User: The target is a flavodoxin-like domain-containing protein from the Terrabacteria group.

Target sequence: MFAMQSIVLYVSQVGSTKKYAEDIASSLSTKAVPLKKFKWKEISKYDLIIFGGWVMGGKIRGIDDFLSHYDDMENKNVIIFSSGMSIPSKEGREDIINKNVLDLYHVRYYQLRGSFEMSKLPFFQKVMLKMALKMMGNGNQNGVPPSMIAQFMEHPVEYYDQEGINKIINVANKISNVVEVEVVK

Starting binder sequence: DPFDRFIMALVNALLPVYEELGKGKEDALELLFIAADLAGQSRDPEARRQIKERIAEVKRRVRESN

Structure prediction before any mutation:
Amino acid sequence: MFAMQSIVLYVSQVGSTKKYAEDIASSLSTKAVPLKKFKWKEISKYDLIIFGGWVMGGKIRGIDDFLSHYDDMENKNVIIFSSGMSIPSKEGREDIINKNVLDLYHVRYYQLRGSFEMSKLPFFQKVMLKMALKMMGNGNQNGVPPSMIAQFMEHPVEYYDQEGINKIINVANKISNVVEVEVVK
Amino acid sequence: DPFDRFIMALVNALLPVYEELGKGKEDALELLFIAADLAGQSRDPEARRQIKERIAEVKRRVRESN
């Protein structure tokens, strides 16, 4: 009898992608592995590959590296999710699909809303932000209270997309019970 | 709307910050992408459009600065 094996791969730095990958993996009784640590020679072990990356300007981090291995996944089920600050929408989903050329591949794609943590930005970007805040505080910034600036820079977005996570888990469980593969259209 | 004004103010501050530092072009461009994503949370479509247009202009000026 066929027993489906799955794995969750991810690229995360400033947001929720790692947490989502870990929660999905836990629900599927599998592991979440950073993309750069995954040993691609082991791909034959898995029937379902889930990849998650955070999105910046419509581009999913790590997606080009992940899809460079698509030939080794062509006969497998592939789910891609992105985590970003924008509220999921039809227009936003289509923009991400187009910018990452996801419709070239037989994949399922889910746009998730997630958290953003300024403290996890690269050091030089944090320096630039601190300088920008100083310039904004020194100018006449009518209508933007100083307390709002401080709050924003600590936690600009805090969100956990339970509905989106549940959709991914439900699809993964349906794939476990069905041989057919849905594709991104 | 204070959120929209904050994002626009941040975008406008990034150019002089980049110019003062004289380096970090890619970091400035990435921060502008973050600002665009933050603007995607605005409930005001006209504010989102105006912020997006300003981001495009600032990106152009960052790319042209050497």
């Amino acid at each position: 009898m066929f027993a489906m094996q799955s794995i969750v791969l991810y690229v995360s730095q400033v947001g929720s992608t790692k947490k989502y990958a870990e929660d999905i993996a836990s629900s599927l009784s599998t592991k979440a592995v950073p993309l750069k640590k995954f040993k691609w020679k082991e791909i034959s072990k898995y029937d379902l590959i889930i990849f998650g990356g955070w999105v910046m300007g419509g581009k999913i981090r790590g997606i080009d590296d992940f899809l460079s291995h698509y030939d080794d996944m062509e006969n497998k089920n592939v789910i891609i999710f992105s985590s970003g600050m924008s509220i999921p929408s039809k227009e936003g989903r289509e923009d991400i699909i187009n910018k990452n050329v996801l419709d070239l591949y037989h994949v399922r794609y889910y746009q998730l809303r997630g958290s953003f943590e300024m403290s996890k930005l690269p050091f030089f970007q944090k320096v630039m932000l601190k300088m920008a805040l100083k310039m904004m505080g020194n100018g006449n910034q009518n209508g933007v209270p100083p307390s709002m600036i401080a709050q924003f820079m600590e936690h600009p977005v805090e969100y956990y997309d339970q509905e989106g996570i549940n959709k991914i888990i439900n699809v993964a469980n349906k794939i476990s019970n069905v041989v057919e593969v849905e594709v991104v259209k | 709307d204070p959120f929209d004004r904050f994002i626009m103010a941040l975008v406008n501050a990034l150019l002089p910050v980049y110019e003062e530092l004289g380096k970090g072009k890619e970091d400035a461009l990435e921060l502008l992408f973050i600002a665009a994503d933050l603007a995607g949370q605005s409930r005001d479509p006209e504010a989102r459009r105006q912020i997006k247009e300003r981001i495009a202009e600032v990106k152009r000026r960052v790319r042209e600065s050497n």

Expert: Every structure and effect on binding here is a computed prediction, presumably a reasonable guess, and none is measured.

User: What does p.Phe33Leu do in the binder's second helix?

Expert: It is predicted to be advantageous and is carried forward. Leucine rests against target Met56 and Gly57, just as phenylalanine does. A smaller hydrophobic side chain seems sufficient beside this loop, though the unchanged contacts don't explain the gain.

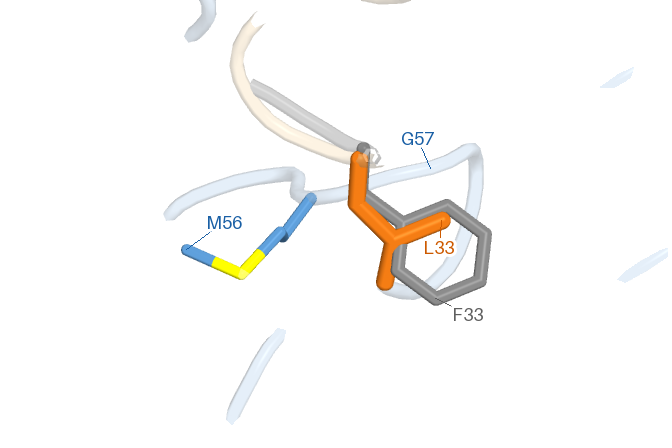
The p.Phe33Leu swap beside target Met56 and Gly57, with the old side chain gray, the new one orange and target residues blue. Dashes in these pictures mark polar contacts in a single prediction; the discussion ignores those that don't recur across predictions.

User: What about adding p.Ala36Asp, one turn along?

Expert: This variant outperforms the best design so far in silico, so the swap stays. Alanine has no steady target contact, and aspartate only grazes target Gly57. Next door, binder Asp37 moves its hydrogen bond from the backbone of target Gly57 to that of Met85 and settles against Gly84. That shift may explain the gain, even though binder Leu33 loses target Gly57 and binder Glu30 loses its hydrogen bond to target Gln125.

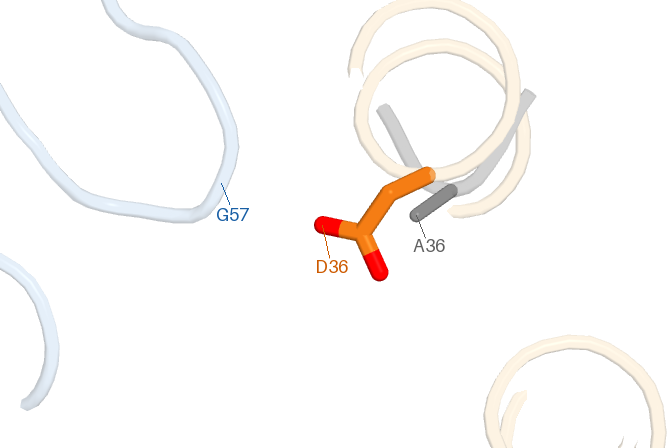
The p.Ala36Asp swap with target Gly57.

User: And p.Pro2Ala/p.Pro16Lys/p.Ala35Phe?

Expert: Predicted binding is stronger, and all three swaps are kept. In the first helix, binder Ala2 retains proline's contact with target Pro145 but not Met148, while Lys16 meets target Met135 as proline does. In the second, Phe35 reaches target Leu129, where alanine has no steady contact. Binder Leu10, Ala13 and Leu14 gain target Leu133, Met136 and Met128, respectively, while binder Leu31 loses target Met128 and Leu129.

Removing a mid-helix proline may steady the helix, and the new ring may cover hydrophobic surface, but no single swap can be credited.

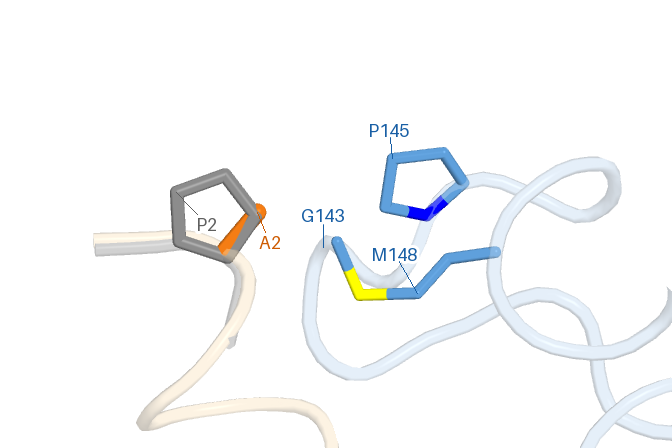
The p.Pro2Ala swap with target Gly143, Pro145 and Met148.

User: How does p.Glu30Gln fare?

Expert: It is predicted to be tolerated, with no clear gain, so Glu30 stays. This second-helix glutamate touches target Met56, forms a salt bridge with Arg61 and, in the best design so far, again hydrogen-bonds to Gln125. Glutamine keeps only Met56, while binder Leu31 regains target Leu129. The salt bridge appears dispensable, perhaps because water competes for both charges.

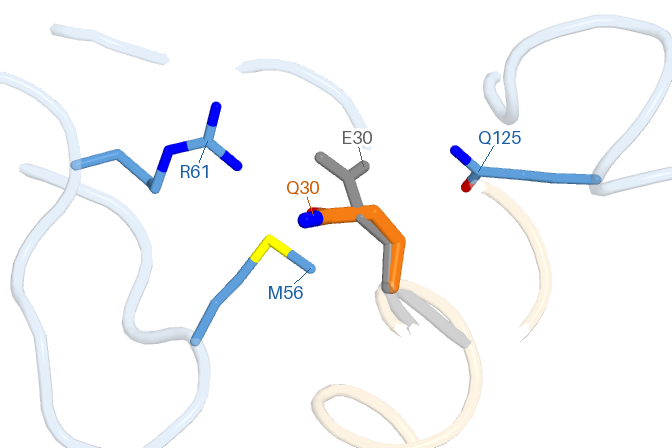
The p.Glu30Gln swap with target Met56, Arg61 and Gln125.

User: What happens with p.Asp37Ser?

Expert: Predicted binding is much weaker, and the swap is dropped. Binder Asp37 lies against target Gly84 and Met85, hydrogen-bonding to the backbones of Met85 and Ser86 and to the Ser86 side chain. Serine retains just the Met85 contact and the bond from its own backbone to Ser86. Binder Glu30 also loses its bond to target Gln125, and Leu33 its contact with target Gly57. Serine is probably too short to replace a carboxylate that accepts several hydrogen bonds at once.

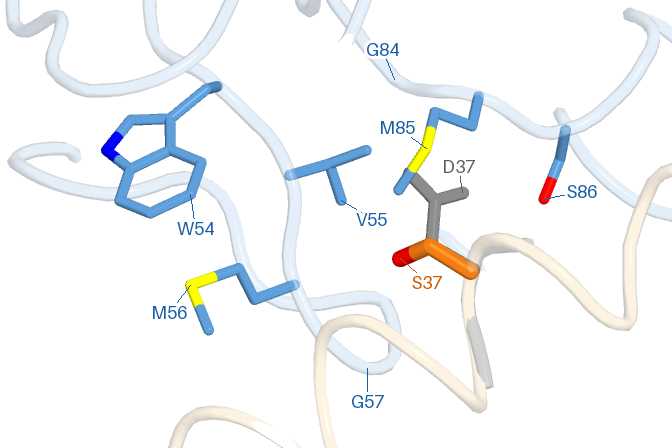
The p.Asp37Ser swap with target residues including Gly84, Met85 and Ser86.

User: What about p.Arg5Asp/p.Leu10Val/p.Ile34Arg?

Expert: The combination is predicted to be damaging and is set aside. Binder Arg5 hydrogen-bonds to the backbones of target Asn142 and Gly143, whereas aspartate only skims that loop. Val10 keeps target Met136 but loses leucine's reach to Leu129 and Leu133. Arg34 keeps target Phe116, trades Met56 for Leu121, and hydrogen-bonds to Gln13 and Gln125. The new bonds may not repay the lost hydrophobic contacts and a charge in oily surroundings, but the swaps' effects can't be separated.

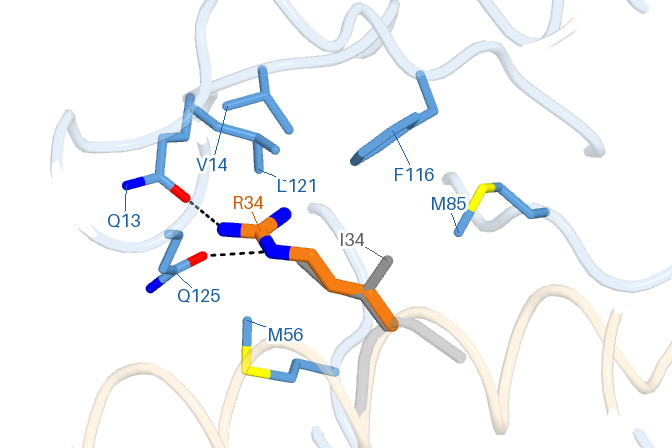
The p.Ile34Arg swap with target residues including Gln13, Met56, Phe116, Leu121 and Gln125.

User: And p.Leu14Ile/p.Ile34Val/p.Asp36Asn?

Expert: This variant underperforms in silico and isn't kept. Binder Ile14 preserves leucine's contact with target Met128. The shorter Val34 holds target Phe116 but loses Met56, and Asn36 gives up aspartate's faint touch on target Gly57. Binder Asp37 also loses target Gly84 and bonds to the Gly57 backbone again. Either thinner hydrophobic contact or that rearrangement could be responsible.

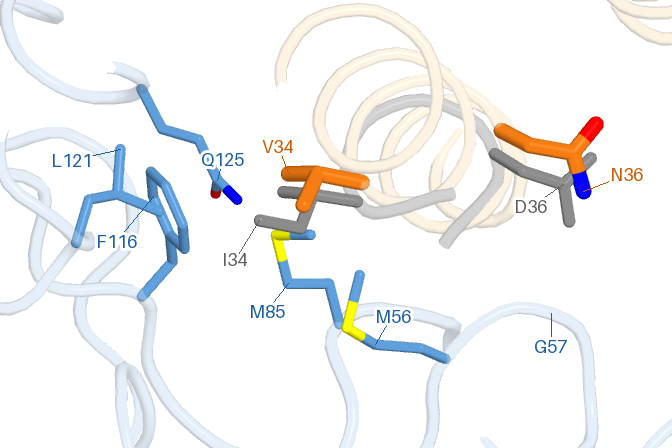
The p.Ile34Val/p.Asp36Asn swaps with target residues including Met56, Gly57 and Phe116.

User: What does p.Leu10Phe/p.Glu20Arg/p.Leu38Lys do?

Expert: It is predicted to be severely damaging, so the best design so far stands. Binder Phe10 keeps target Leu129 and Met136 but exchanges Leu133 for Ala132. Arg20 loses glutamate's glancing contact with target Met135. Lys38 sits against target Met85 and Phe152 as leucine does, putting a charge between hydrophobic side chains. Its neighbour Asp37 loses target Gly84 and Met85, including the Met85 hydrogen bond. The lysine is a plausible cause, though it isn't tested alone.

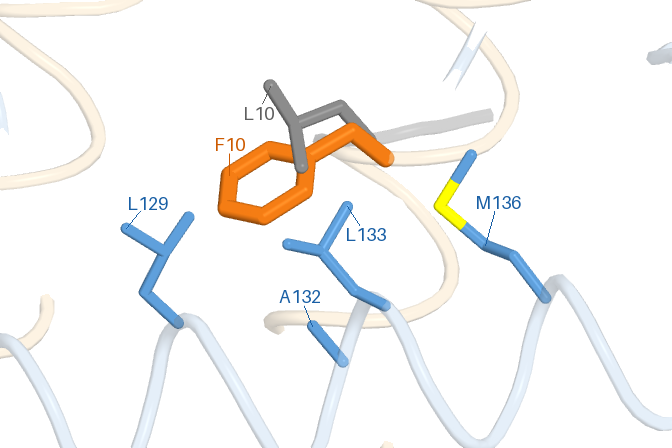
The p.Leu10Phe swap with target Leu129, Ala132, Leu133 and Met136.

User: How about p.Gln41Met, toward the end of the second helix?

Expert: Predicted binding is about the same, and Gln41 remains. Glutamine touches target Met85 and hydrogen-bonds to its backbone. Methionine gives up that bond but lies against both Met85 and Val157, so added hydrophobic contact may offset the polar loss.

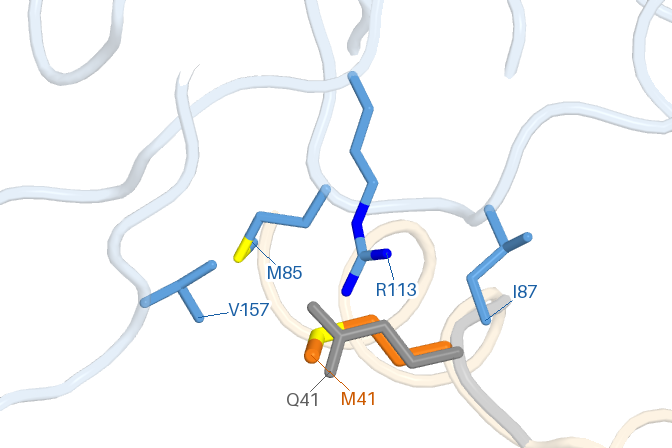
The p.Gln41Met swap with target Met85, Ile87, Arg113 and Val157.

User: And p.Ala13Ser in the first helix?

Expert: The swap is predicted to be tolerated, but offers no advantage and isn't adopted. Alanine nestles against target Ala132 and Met136, and serine against Ala132 and Met135. Both seem small enough for this close approach between helices, and the hydroxyl gains no hydrogen bond to the target.

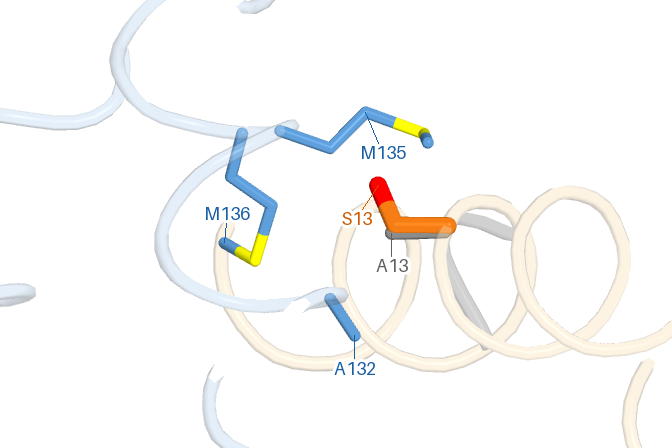
The p.Ala13Ser swap with target Ala132, Met135 and Met136.

User: What comes of p.Leu10His/p.Ala28Lys/p.Leu33Lys?

Expert: It underperforms by a wide margin in silico and is discarded. In the best design so far, binder Leu10 meets target Leu129, Leu133 and Met136, binder Ala28 brushes target Met128, and binder Leu33 meets target Met56 and Gly57. The variant can't be placed reliably on the target, so its contacts are unknown. Polar or charged groups facing these largely hydrophobic surfaces are a likely problem.

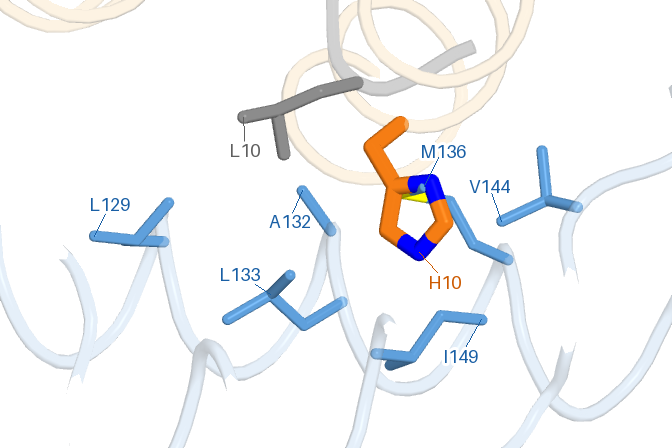
The p.Leu10His swap, with the variant laid onto the earlier design's pose, near target residues including Leu129, Leu133 and Met136.

User: What about p.Ala9Ser/p.Ala28Tyr/p.Asp37Ile?

Expert: Predicted binding is far weaker, and none of these is kept. Binder Ser9 retains alanine's contact with target Met136 but loses Asn142, while Tyr28 makes fuller contact with target Met128. Ile37 still touches target Met85 but has none of aspartate's hydrogen bonds, and the backbone bond between binder Gly40 and target Ile87 disappears. Together with p.Asp37Ser, this suggests that the target loop favors a carboxylate, although the other swaps may contribute.

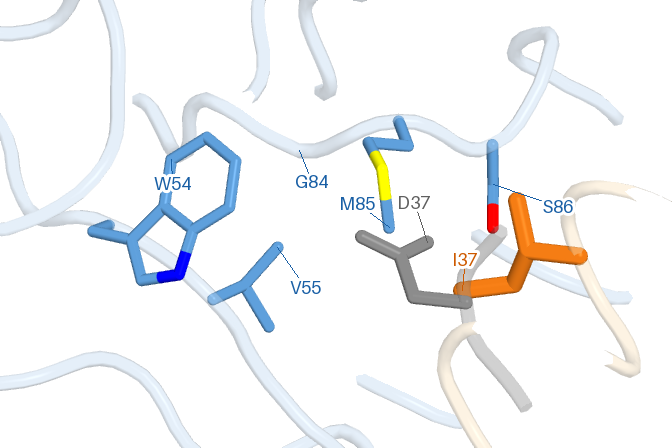
The p.Asp37Ile swap with target residues including Gly84, Met85 and Ser86.

User: How does p.Val17Ile compare?

Expert: It performs about equally in silico, so Val17 stays. This first-helix valine touches target Met128, Met131 and Ala132. Isoleucine keeps the latter two and exchanges Met128 for Met135, apparently an even trade along a methionine-rich surface.

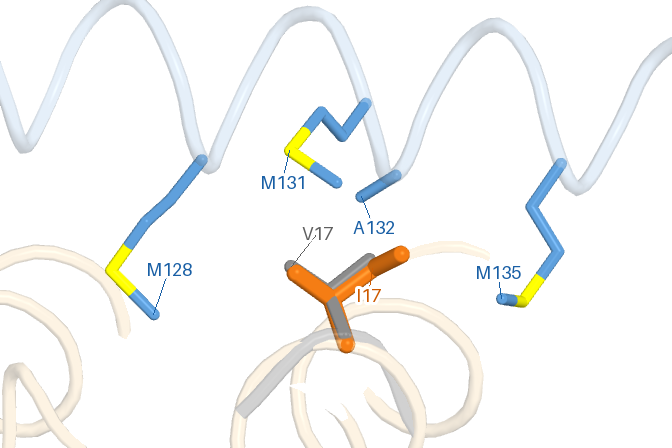
The p.Val17Ile swap with target Met128, Met131, Ala132 and Met135.

User: And p.Arg5His?

Expert: Histidine is predicted to be tolerated, without displacing the best design so far. Arginine's hydrogen bonds to the backbones of target Asn142 and Gly143 give way to light contact with those residues and Val144. Those bonds therefore seem to contribute little.

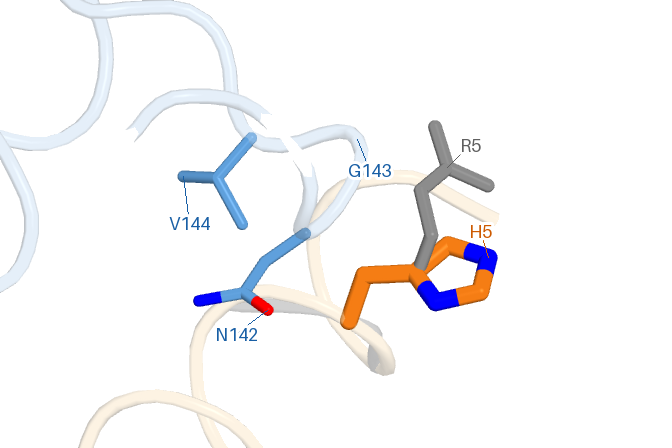
The p.Arg5His swap with target Asn142, Gly143 and Val144.

User: What about p.Arg5Trp at the same position?

Expert: Predicted binding is essentially unchanged, and Arg5 is retained. Tryptophan leans on target Asn142 and Gly143 instead of hydrogen-bonding to them, and binder Ala9 loses its contact with Asn142. This position appears to accept quite different side chains.

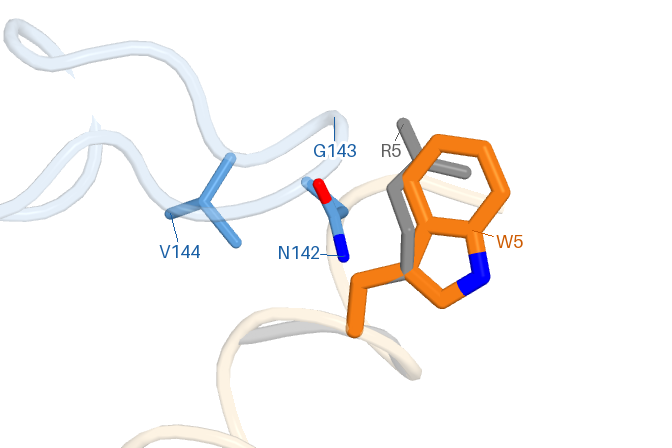
The p.Arg5Trp swap with target Asn142, Gly143 and Val144.

User: Which design is best overall?

Expert: The one carrying p.Pro2Ala/p.Pro16Lys/p.Phe33Leu/p.Ala35Phe/p.Ala36Asp. It far outperforms the starting binder in silico, and its interface is predicted with confidence.

Final sequence: DAFDRFIMALVNALLKVYEELGKGKEDALELLLIFDDLAGQSRDPEARRQIKERIAEVKRRVRESN

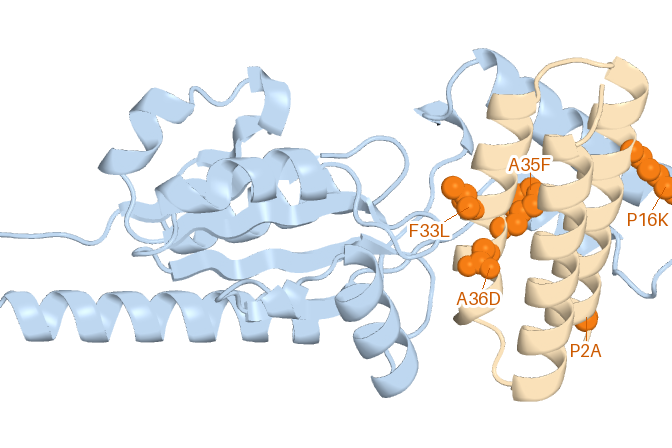
The whole final complex, with the target pale blue, the binder pale orange and side chains that differ from the start as orange spheres.

User: What does this target want from a binder?

Expert: The predictions favor a broad hydrophobic face with a polar anchor. The clearest requirement is binder Asp37, whose carboxylate bonds to target Met85 and Ser86, apparently helped by aspartate at binder position 36.

On the first helix, they favor hydrophobic Phe6, Leu10, Leu14, Val17 and Leu21 against the target's methionine-rich helical surface, with a small residue at 13. On the second, binder Leu33 and Ile34 cover target Met56, with Ile34 also reaching target Phe116. Binder Phe35 meets target Leu129, and binder Leu38 meets target Met85 and Phe152.

Binder positions 5, 13, 17, 30 and 41 show some latitude. The predictions argue against replacing Asp37 and, less certainly because those swaps come in groups, against shortening binder residues 10 and 34 or putting polar or charged side chains at 10, 33, 34 and 38.